# Designing a minibinder against a bacterial cupin

The target is a cupin from Pseudomonadota, and the sequence used here may represent a single domain of the protein. Its binding site runs from a patch of helices, along an exposed strand, to a group of polar and positively charged side chains.

Target sequence: MADEENHPLIADADQTFVSKEALATTRPLGSQHQHNANAIRFAHDLGLASGLTTLGVKLVRIKKGNQSTEHHRHLNDEEFVYILAGRGFARVGDERFEISAGDFLGYRKSGPAHSLENPFEEDLVYLMAGTRCDTDVCDYPDLGLRQFRINGVRYAAKTEDLAEVQPTLVASLDHATINQEQE

The binder is a 69-residue miniprotein that meets this site with three strands and nearby loops.

Starting binder sequence: MKIEVEAAPYLKGNYMVLVVIDDKHINSFVVDKDANIVSLDDEYSGHLTPEILKEALEEAKIQIEELRK

Folding the sequences together gives this model.
Amino acid sequence: MADEENHPLIADADQTFVSKEALATTRPLGSQHQHNANAIRFAHDLGLASGLTTLGVKLVRIKKGNQSTEHHRHLNDEEFVYILAGRGFARVGDERFEISAGDFLGYRKSGPAHSLENPFEEDLVYLMAGTRCDTDVCDYPDLGLRQFRINGVRYAAKTEDLAEVQPTLVASLDHATINQEQE
Amino acid sequence: MKIEVEAAPYLKGNYMVLVVIDDKHINSFVVDKDANIVSLDDEYSGHLTPEILKEALEEAKIQIEELRK
Repeated sequence: MADEENHPLIADADQTFVSKEALATTRPLGSQHQHNANAIRFAHDLGLASGLTTLGVKLVRIKKGNQSTEHHRHLNDEEFVYILAGRGFARVGDERFEISAGDFLGYRKSGPAHSLENPFEEDLVYLMAGTRCDTDVCDYPDLGLRQFRINGVRYAAKTEDLAEVQPTLVASLDHATINQEQE
Repeated sequence: MKIEVEAAPYLKGNYMVLVVIDDKHINSFVVDKDANIVSLDDEYSGHLTPEILKEALEEAKIQIEELRK
């Protein structure tokens, strides 16, 4: 019995391996989203632990009454969530539906806004991963806010203050004949 | 303001810092043994003003020294 499961705790070993025992001896770190006081998550940062730089990877717990994040979408970064335990609700665009262990959510770039919530007693536990593009745009549609990330620096503007800049379309012009008399 | 510091073995000798203001605002980040910031998620740390962050890092350094005894 004692010799069937034995792998070392990672202290000064290769960072590739993050053991379940090392995770079990460290509580997940709680944090609150700056745009949503109800978006409180508890996470182990697996990407940081293993030295990943282009992927963010977290093992996340959402407790009863909390949301995962402010409802948002990314224009360049892609994300996914795989539900490991518990249940909750996913909000994707205009739809809200129940999710539970075994479900997968793939958040494609420029897709609908998304967020998770847990109204249930059991913790909602999931693995999440996402790209860390140098430049990205994050929309918060419920807040009317567009946030830009450029080389790690974030800028935000209210969407009502933004205007689409149309390209100037110059038709083939015959400069000799364009002027017309007005009435 | 409450500042809690905990060693994080899975983070190879780094420490987790939790800053809770009046039981309402949960802010967290990761520091090394000298209390230099290793990881801070800006979207999940919006209540850390420069003044609060400075105070939290000073307190974290003290707590890390105690944990390392």

All structures and effects on binding described here come from computation, and none has been measured. Each mutant is built from and compared with the reference, meaning the best design so far. Changes are always made in the binder.

## The first strand and the acidic loop

What happens with Tyr10Ile? The binder's tyrosine lies against target Val18, Ala22, Leu23, Thr26, His44 and Ala49, and hydrogen-bonds to the backbone of Asp45. Predicted binding is greatly reduced, and no reliable bound structure emerges. Isoleucine probably cannot replace the broad ring and its hydroxyl.

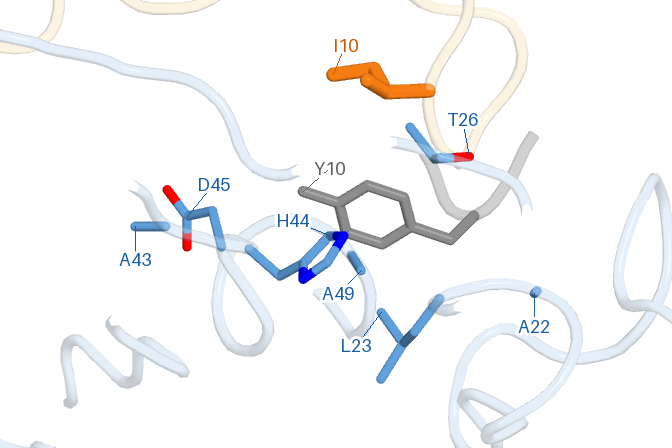
Tyr10Ile is laid onto the earlier pose, with the old side chain gray, the new one orange, and target residues including Thr26, His44 and Asp45 blue. Dashes in these pictures mark polar contacts in a single prediction; the description keeps to bonds found in a majority of the models.

How do the loop changes Tyr44Glu and His47Leu fare together? Tyr44 contacts target Ser31, Gln32 and His33 and hydrogen-bonds to Arg41, Thr69 and the Ser68 backbone, while His47 only grazes Gln32. The mutant scores below the reference. Glu44 bonds to target Ser31 and forms a salt bridge with Arg41, but Leu47 finds no lasting partner. The new charge pair may be poor compensation for the ring's packing.

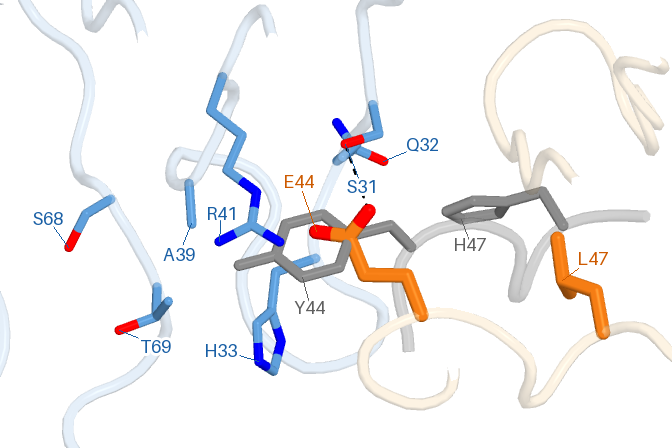
Tyr44Glu and His47Leu appear with target Ser31, Gln32, His33 and Arg41.

What does Glu6Lys do, reversing a first-strand charge that forms a salt bridge with target Arg27? Predicted binding is improved, and this mutant becomes the reference. Lys6 hardly reaches Arg27, and binder Glu4 loses its own bridge to it. Meanwhile, binder Tyr10 trades target Val18 and Ala22 for Leu29, and binder Leu11 gains Ala22 and Leu23. These shifts do not clearly explain the gain.

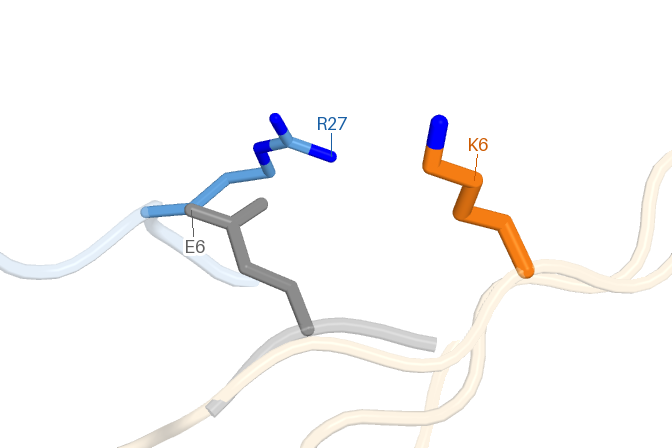
Glu6Lys is shown beside target Arg27, with the old binder laid onto the new pose.

What if Asp42Gln and Glu43Asn turn two loop acids into amides? Asp42 forms a salt bridge with target Arg154, and Glu43 pairs backbone to backbone with target Gln34. The predicted effect is strongly negative, and the binder cannot be placed with confidence. Losing negative charge near Arg154 is a plausible cause, though the two changes cannot be separated.

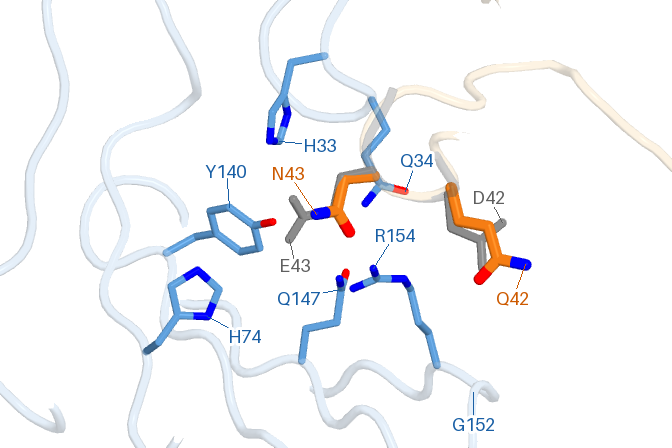
Asp42Gln and Glu43Asn are laid onto the earlier pose near target Gln34 and Arg154.

## The third strand and its neighbors

Binder Ser28 rests against target Leu29 and hydrogen-bonds to Ser31 and the Gly30 backbone, so what follows from Ser28Glu? The mutant is expected to be a much weaker binder. Glu28 keeps contact with Leu29 and Gly30 and adds a salt bridge to target Arg27, while the binder's first strand repacks. Perhaps the longer, charged side chain is awkward where the two proteins' strands meet.

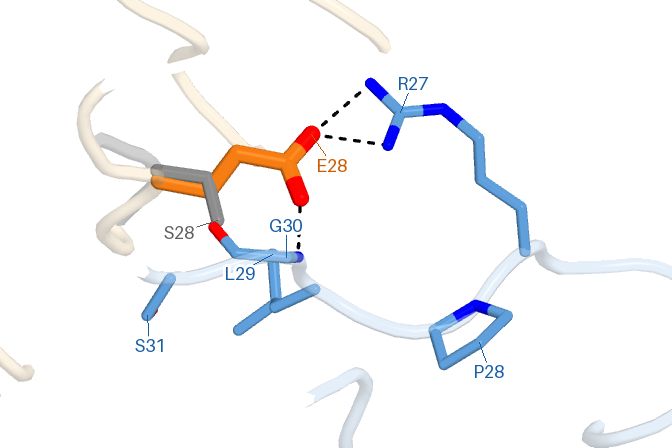
Ser28Glu is shown along the target stretch from Arg27 to Ser31.

What about Tyr44Ile with His47Phe? The tyrosine sits among target Ser31, Gln32, His33 and Arg41, and the histidine brushes Gln32. Predicted binding is reduced. Ile44 only skims target Gln34, and Phe47 makes little contact either. As with glutamate at position 44, the missing tyrosine is the likely cost, although position 47 changes in both mutants.

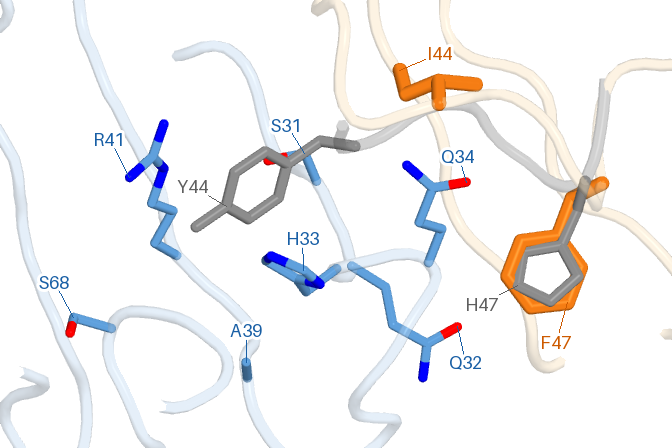
Tyr44Ile and His47Phe appear near target Gln32, His33, Gln34 and Arg41.

How does the third strand respond to Ile26Met and Val30Ser? Ile26 touches target Gly30 and shares a backbone hydrogen bond with Gln32, while Val30 meets target Leu29 and Leu48. The pair is predicted to be very damaging. Met26 keeps its contacts and also reaches target Phe42, but Ser30 retains only a faint touch on Leu48. Lost hydrophobic packing at position 30 seems the likelier explanation.

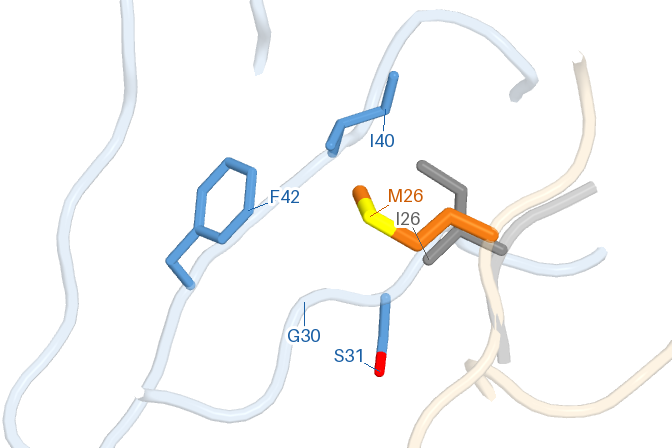
Ile26Met is shown with target Gly30, Ser31, Ile40 and Phe42.

And if Ile26Leu comes with Leu18Gln, replacing a second-strand leucine that scarcely meets target Gly30? This mutant scores above the reference and takes its place, so both changes carry forward. Gln18 hydrogen-bonds to target Arg27, while Leu26 keeps the backbone bond to Gln32 and adds packing against Ser31 and Phe42. The new polar bond, the wider packing or both could be responsible.

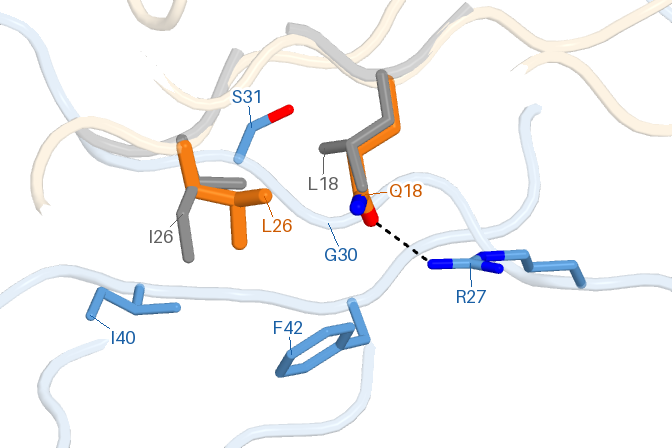
Ile26Leu and Leu18Gln appear with target Arg27, Gly30, Ser31 and Phe42.

## Around the target's helical patch

What comes of Leu11Glu with Asp42Leu? Binder Leu11 nestles among target Ala22, Leu23, Thr26 and Ala49, and Asp42 leans on target Arg154. Predicted binding is sharply reduced. Leu42 still touches Arg154, but Glu11 makes only glancing contacts, and its binder neighbors Tyr10 and Lys12 lose hydrogen bonds. A carboxylate probably suits this largely nonpolar patch poorly.

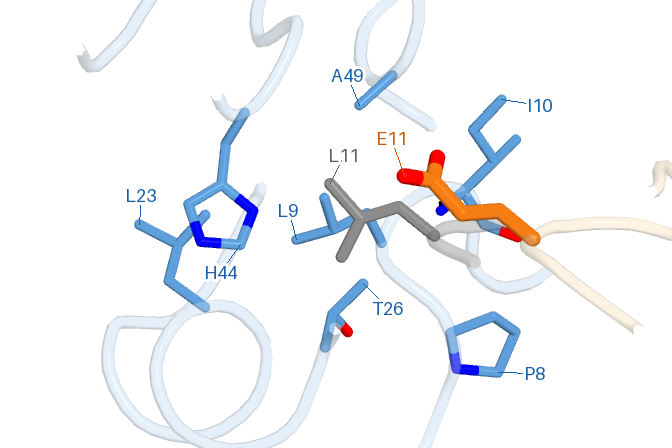
Leu11Glu is shown among target Ile10, Leu23, Thr26 and Ala49.

Where do Tyr10Leu and Phe29Met lead? Tyr10 now contacts target Thr26 and Leu29 and bonds to His44 and the Asp45 backbone, whereas binder Phe29 just grazes target Leu29. The mutant scores far below the reference, with no dependable bound arrangement. Given the result with isoleucine, removing the tyrosine is the probable cause.

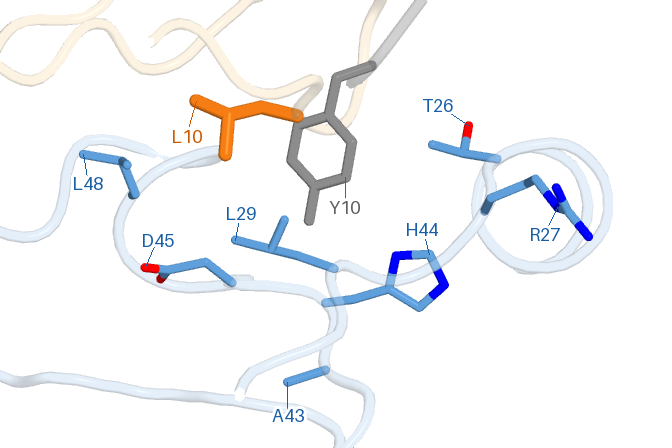
Tyr10Leu appears with target Thr26, Leu29, His44 and Asp45.

What is the effect of Leu11Ala with Lys12Pro? Leu11 sits in the helical patch, and Lys12 hydrogen-bonds to the target backbone at Asp14, Gln15, Phe17 and Ala49. The combination is predicted to be severely damaging, and the binder's position becomes uncertain. Alanine offers less packing surface, and proline donates no hydrogen bonds and constrains the loop, so both may contribute.

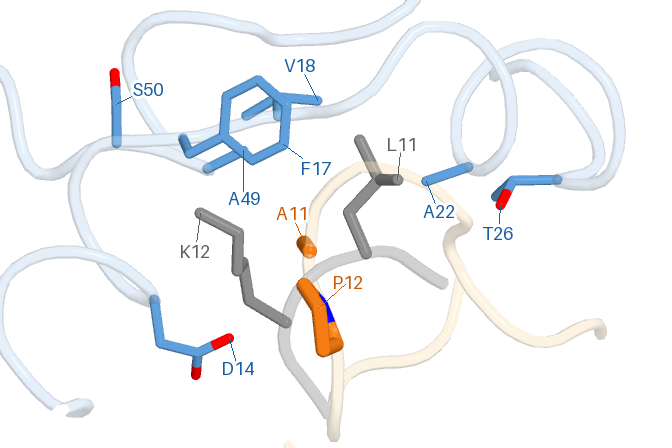
Leu11Ala and Lys12Pro are laid onto the earlier pose near target Asp14, Phe17, Ala22 and Ala49.

What if Lys12Tyr replaces that lysine while Leu26Arg replaces the leucine lying against target Gly30, Ser31 and Phe42? A far weaker binder is expected. Tyr12 touches target Leu9, Ala11, Gln15, Val18 and Ala49 but bonds only to the Phe17 backbone. Arg26 loses both close packing and the backbone bond to target Gln32. The ring's extra contacts apparently cannot offset these losses.

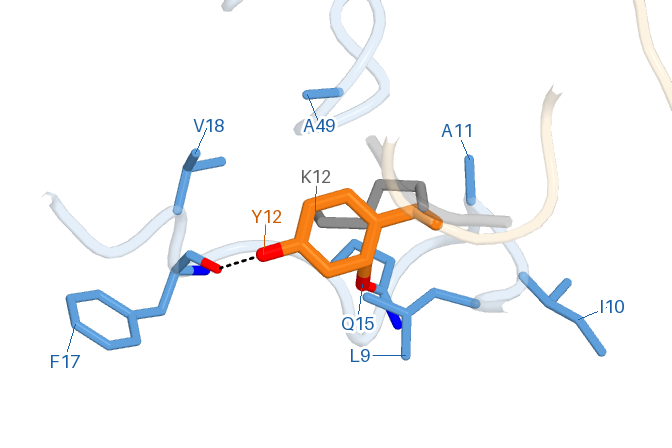
Lys12Tyr is shown among target Leu9, Gln15, Phe17, Val18 and Ala49.

## Near the target's arginines

How do Asp42Glu and Glu43Val fare, where the aspartate touches target Arg154 and the glutamate pairs with the Gln34 backbone? The predicted effect is large and negative. Glu42 forms a salt bridge with Arg154, and Val43 keeps the backbone bond while meeting target His33. These local contacts do not explain the drop, though across the interface binder Tyr10 loses its hydrogen bond to target His44.

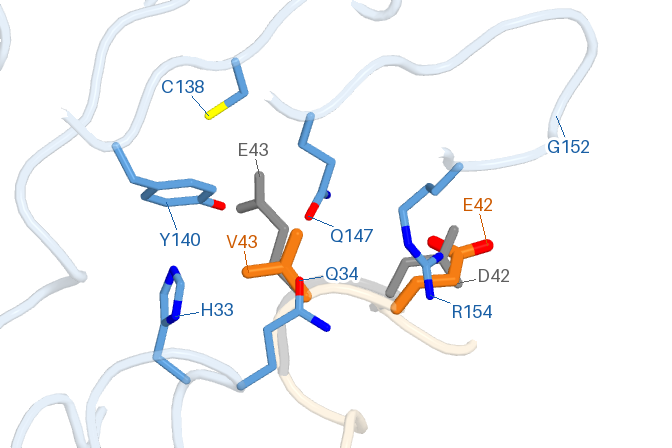
Asp42Glu and Glu43Val appear with target His33, Gln34 and Arg154.

What do Met16Trp and Gln18Arg do to the second strand? Met16 lies against target Arg27 and Leu29, and Gln18 hydrogen-bonds to that arginine. Predicted binding is much reduced, and no trustworthy complex results. Tryptophan may be too bulky here, and the new arginine may repel Arg27.

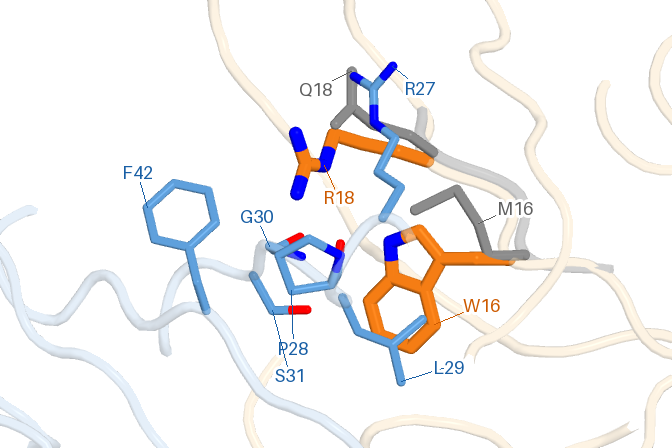
Met16Trp and Gln18Arg are laid onto the earlier pose beside target Arg27, Leu29 and Gly30.

What if the same two residues change by Met16Ala and Gln18Glu instead? This mutant also scores far below the reference. Both new residues touch target Leu29, and Glu18 bonds to the Gly30 backbone, but neither engages Arg27. Losing that hold may be the cost, and it shows that an acid placed near an arginine need not pair with it.

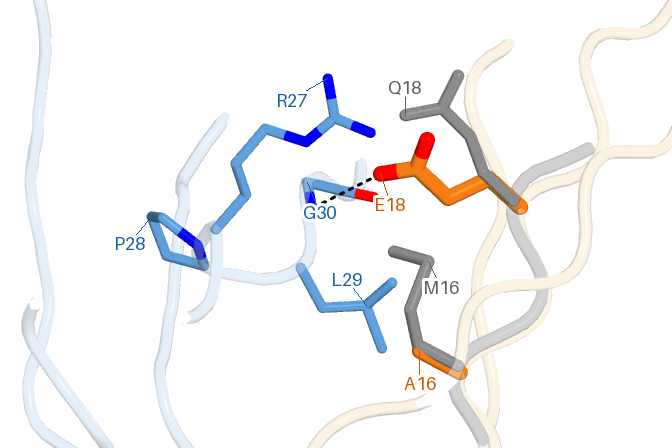
Met16Ala and Gln18Glu are shown along target Arg27, Pro28, Leu29 and Gly30.

## Across the first and third strands

How does Tyr10Arg combine with Leu11Ala? Between them, the old side chains cover target Ala22, Leu23, Thr26, Leu29 and Ala49, and the tyrosine bonds to His44 and Asp45. The changes are predicted to be highly damaging, leaving no convincing binding mode. A flexible, charged chain and a methyl group probably cover this surface poorly.

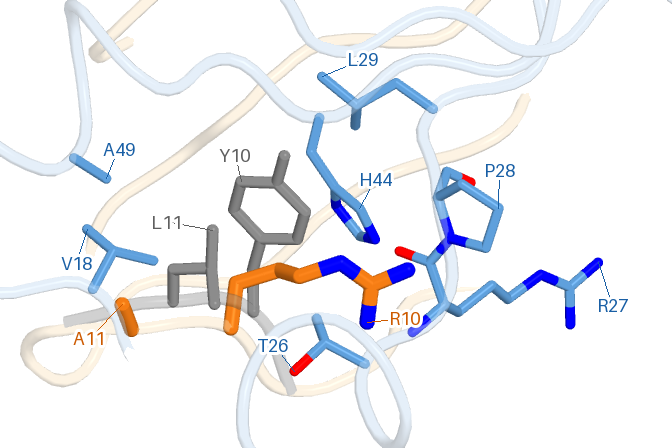
Tyr10Arg and Leu11Ala are laid onto the earlier pose near target Thr26, Leu29, His44 and Ala49.

What about Lys6Asp with Phe29Leu, where the old residues only brush target Arg27 and Leu29, respectively? The pair is predicted to be advantageous, and the mutant becomes the reference. Asp6 forms a salt bridge with Arg27, while the binder's new Leu29 stays marginal. The bridge may help, but glutamate at position 6 also makes one and scores below lysine. Charge alone is therefore no explanation, and side-chain length or the change at position 29 may matter.

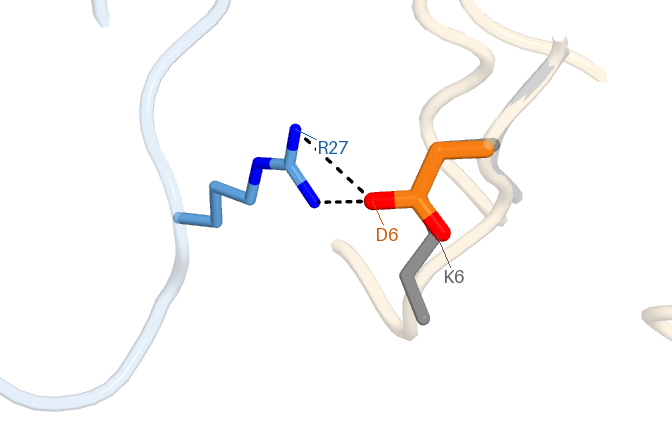
Lys6Asp is shown beside target Arg27.

What results from Lys12Thr with Leu26Gly? The lysine bonds to the target backbone at Asp14, Gln15 and Phe17, and the leucine contacts Gly30, Ser31, Gln32 and Phe42. The mutant is expected to bind much more weakly. Thr12 keeps only a contact with target Ala49, and Gly26 loses the packing and the backbone bond to Gln32. Threonine is probably too short to reach the lysine's partners, and glycine may loosen the strand.

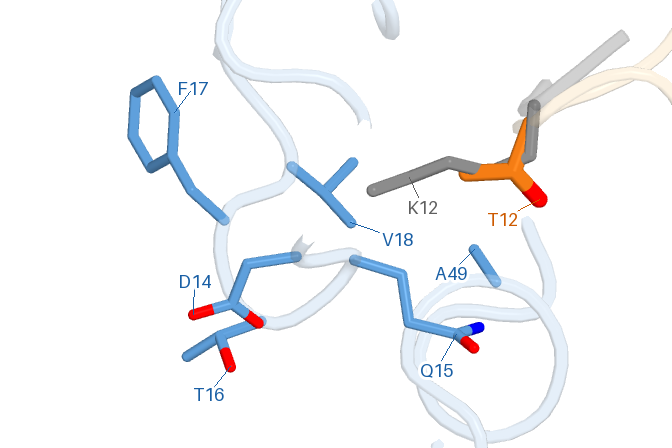
Lys12Thr appears with target Asp14, Gln15, Phe17 and Ala49.

## The whole interface

The best design differs from the start by Glu6Asp, Leu18Gln, Ile26Leu and Phe29Leu. Its predicted binding is greatly improved over the starting design's, and its interface is modelled with confidence.

Final binder sequence: MKIEVDAAPYLKGNYMVQVVIDDKHLNSLVVDKDANIVSLDDEYSGHLTPEILKEALEEAKIQIEELRK

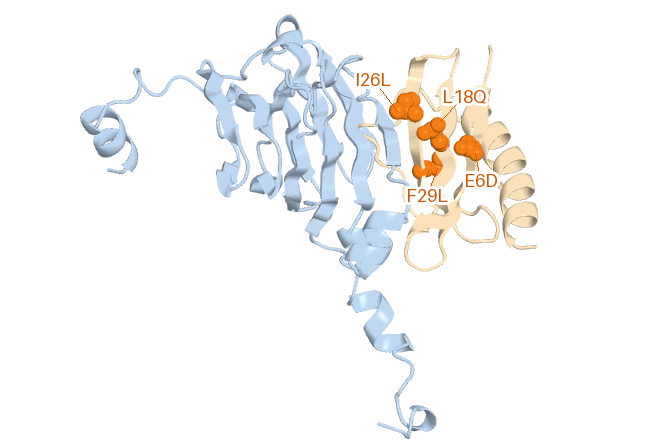
The final complex shows the target in pale blue and the binder in pale orange, with side chains that differ from the start as orange spheres.

So what does this target want? At its helical patch, the predictions favor the binder's Tyr10 for its ring and hydroxyl, Leu11 for nonpolar packing, and Lys12 as a long hydrogen-bond donor to the target backbone. Along the target's exposed strand, they favor binder Leu26 with its backbone bond intact, a small Ser28 and a hydrophobic Val30. Target Arg27 is best served by binder Met16, Gln18 and Asp6, the last tested only alongside Phe29Leu. In the binder's acidic loop, the predictions favor keeping Asp42 and Glu43 near target Arg154 and Gln34, and Tyr44 against target Arg41.

Most of these preferences come from paired changes, so they remain inferences about individual positions. Taken together, the predictions argue against replacing either interface tyrosine, shrinking or charging the hydrophobic contacts, and lengthening Ser28 to gain a salt bridge. They favor new polar contacts that leave the main packing and strand pairing in place.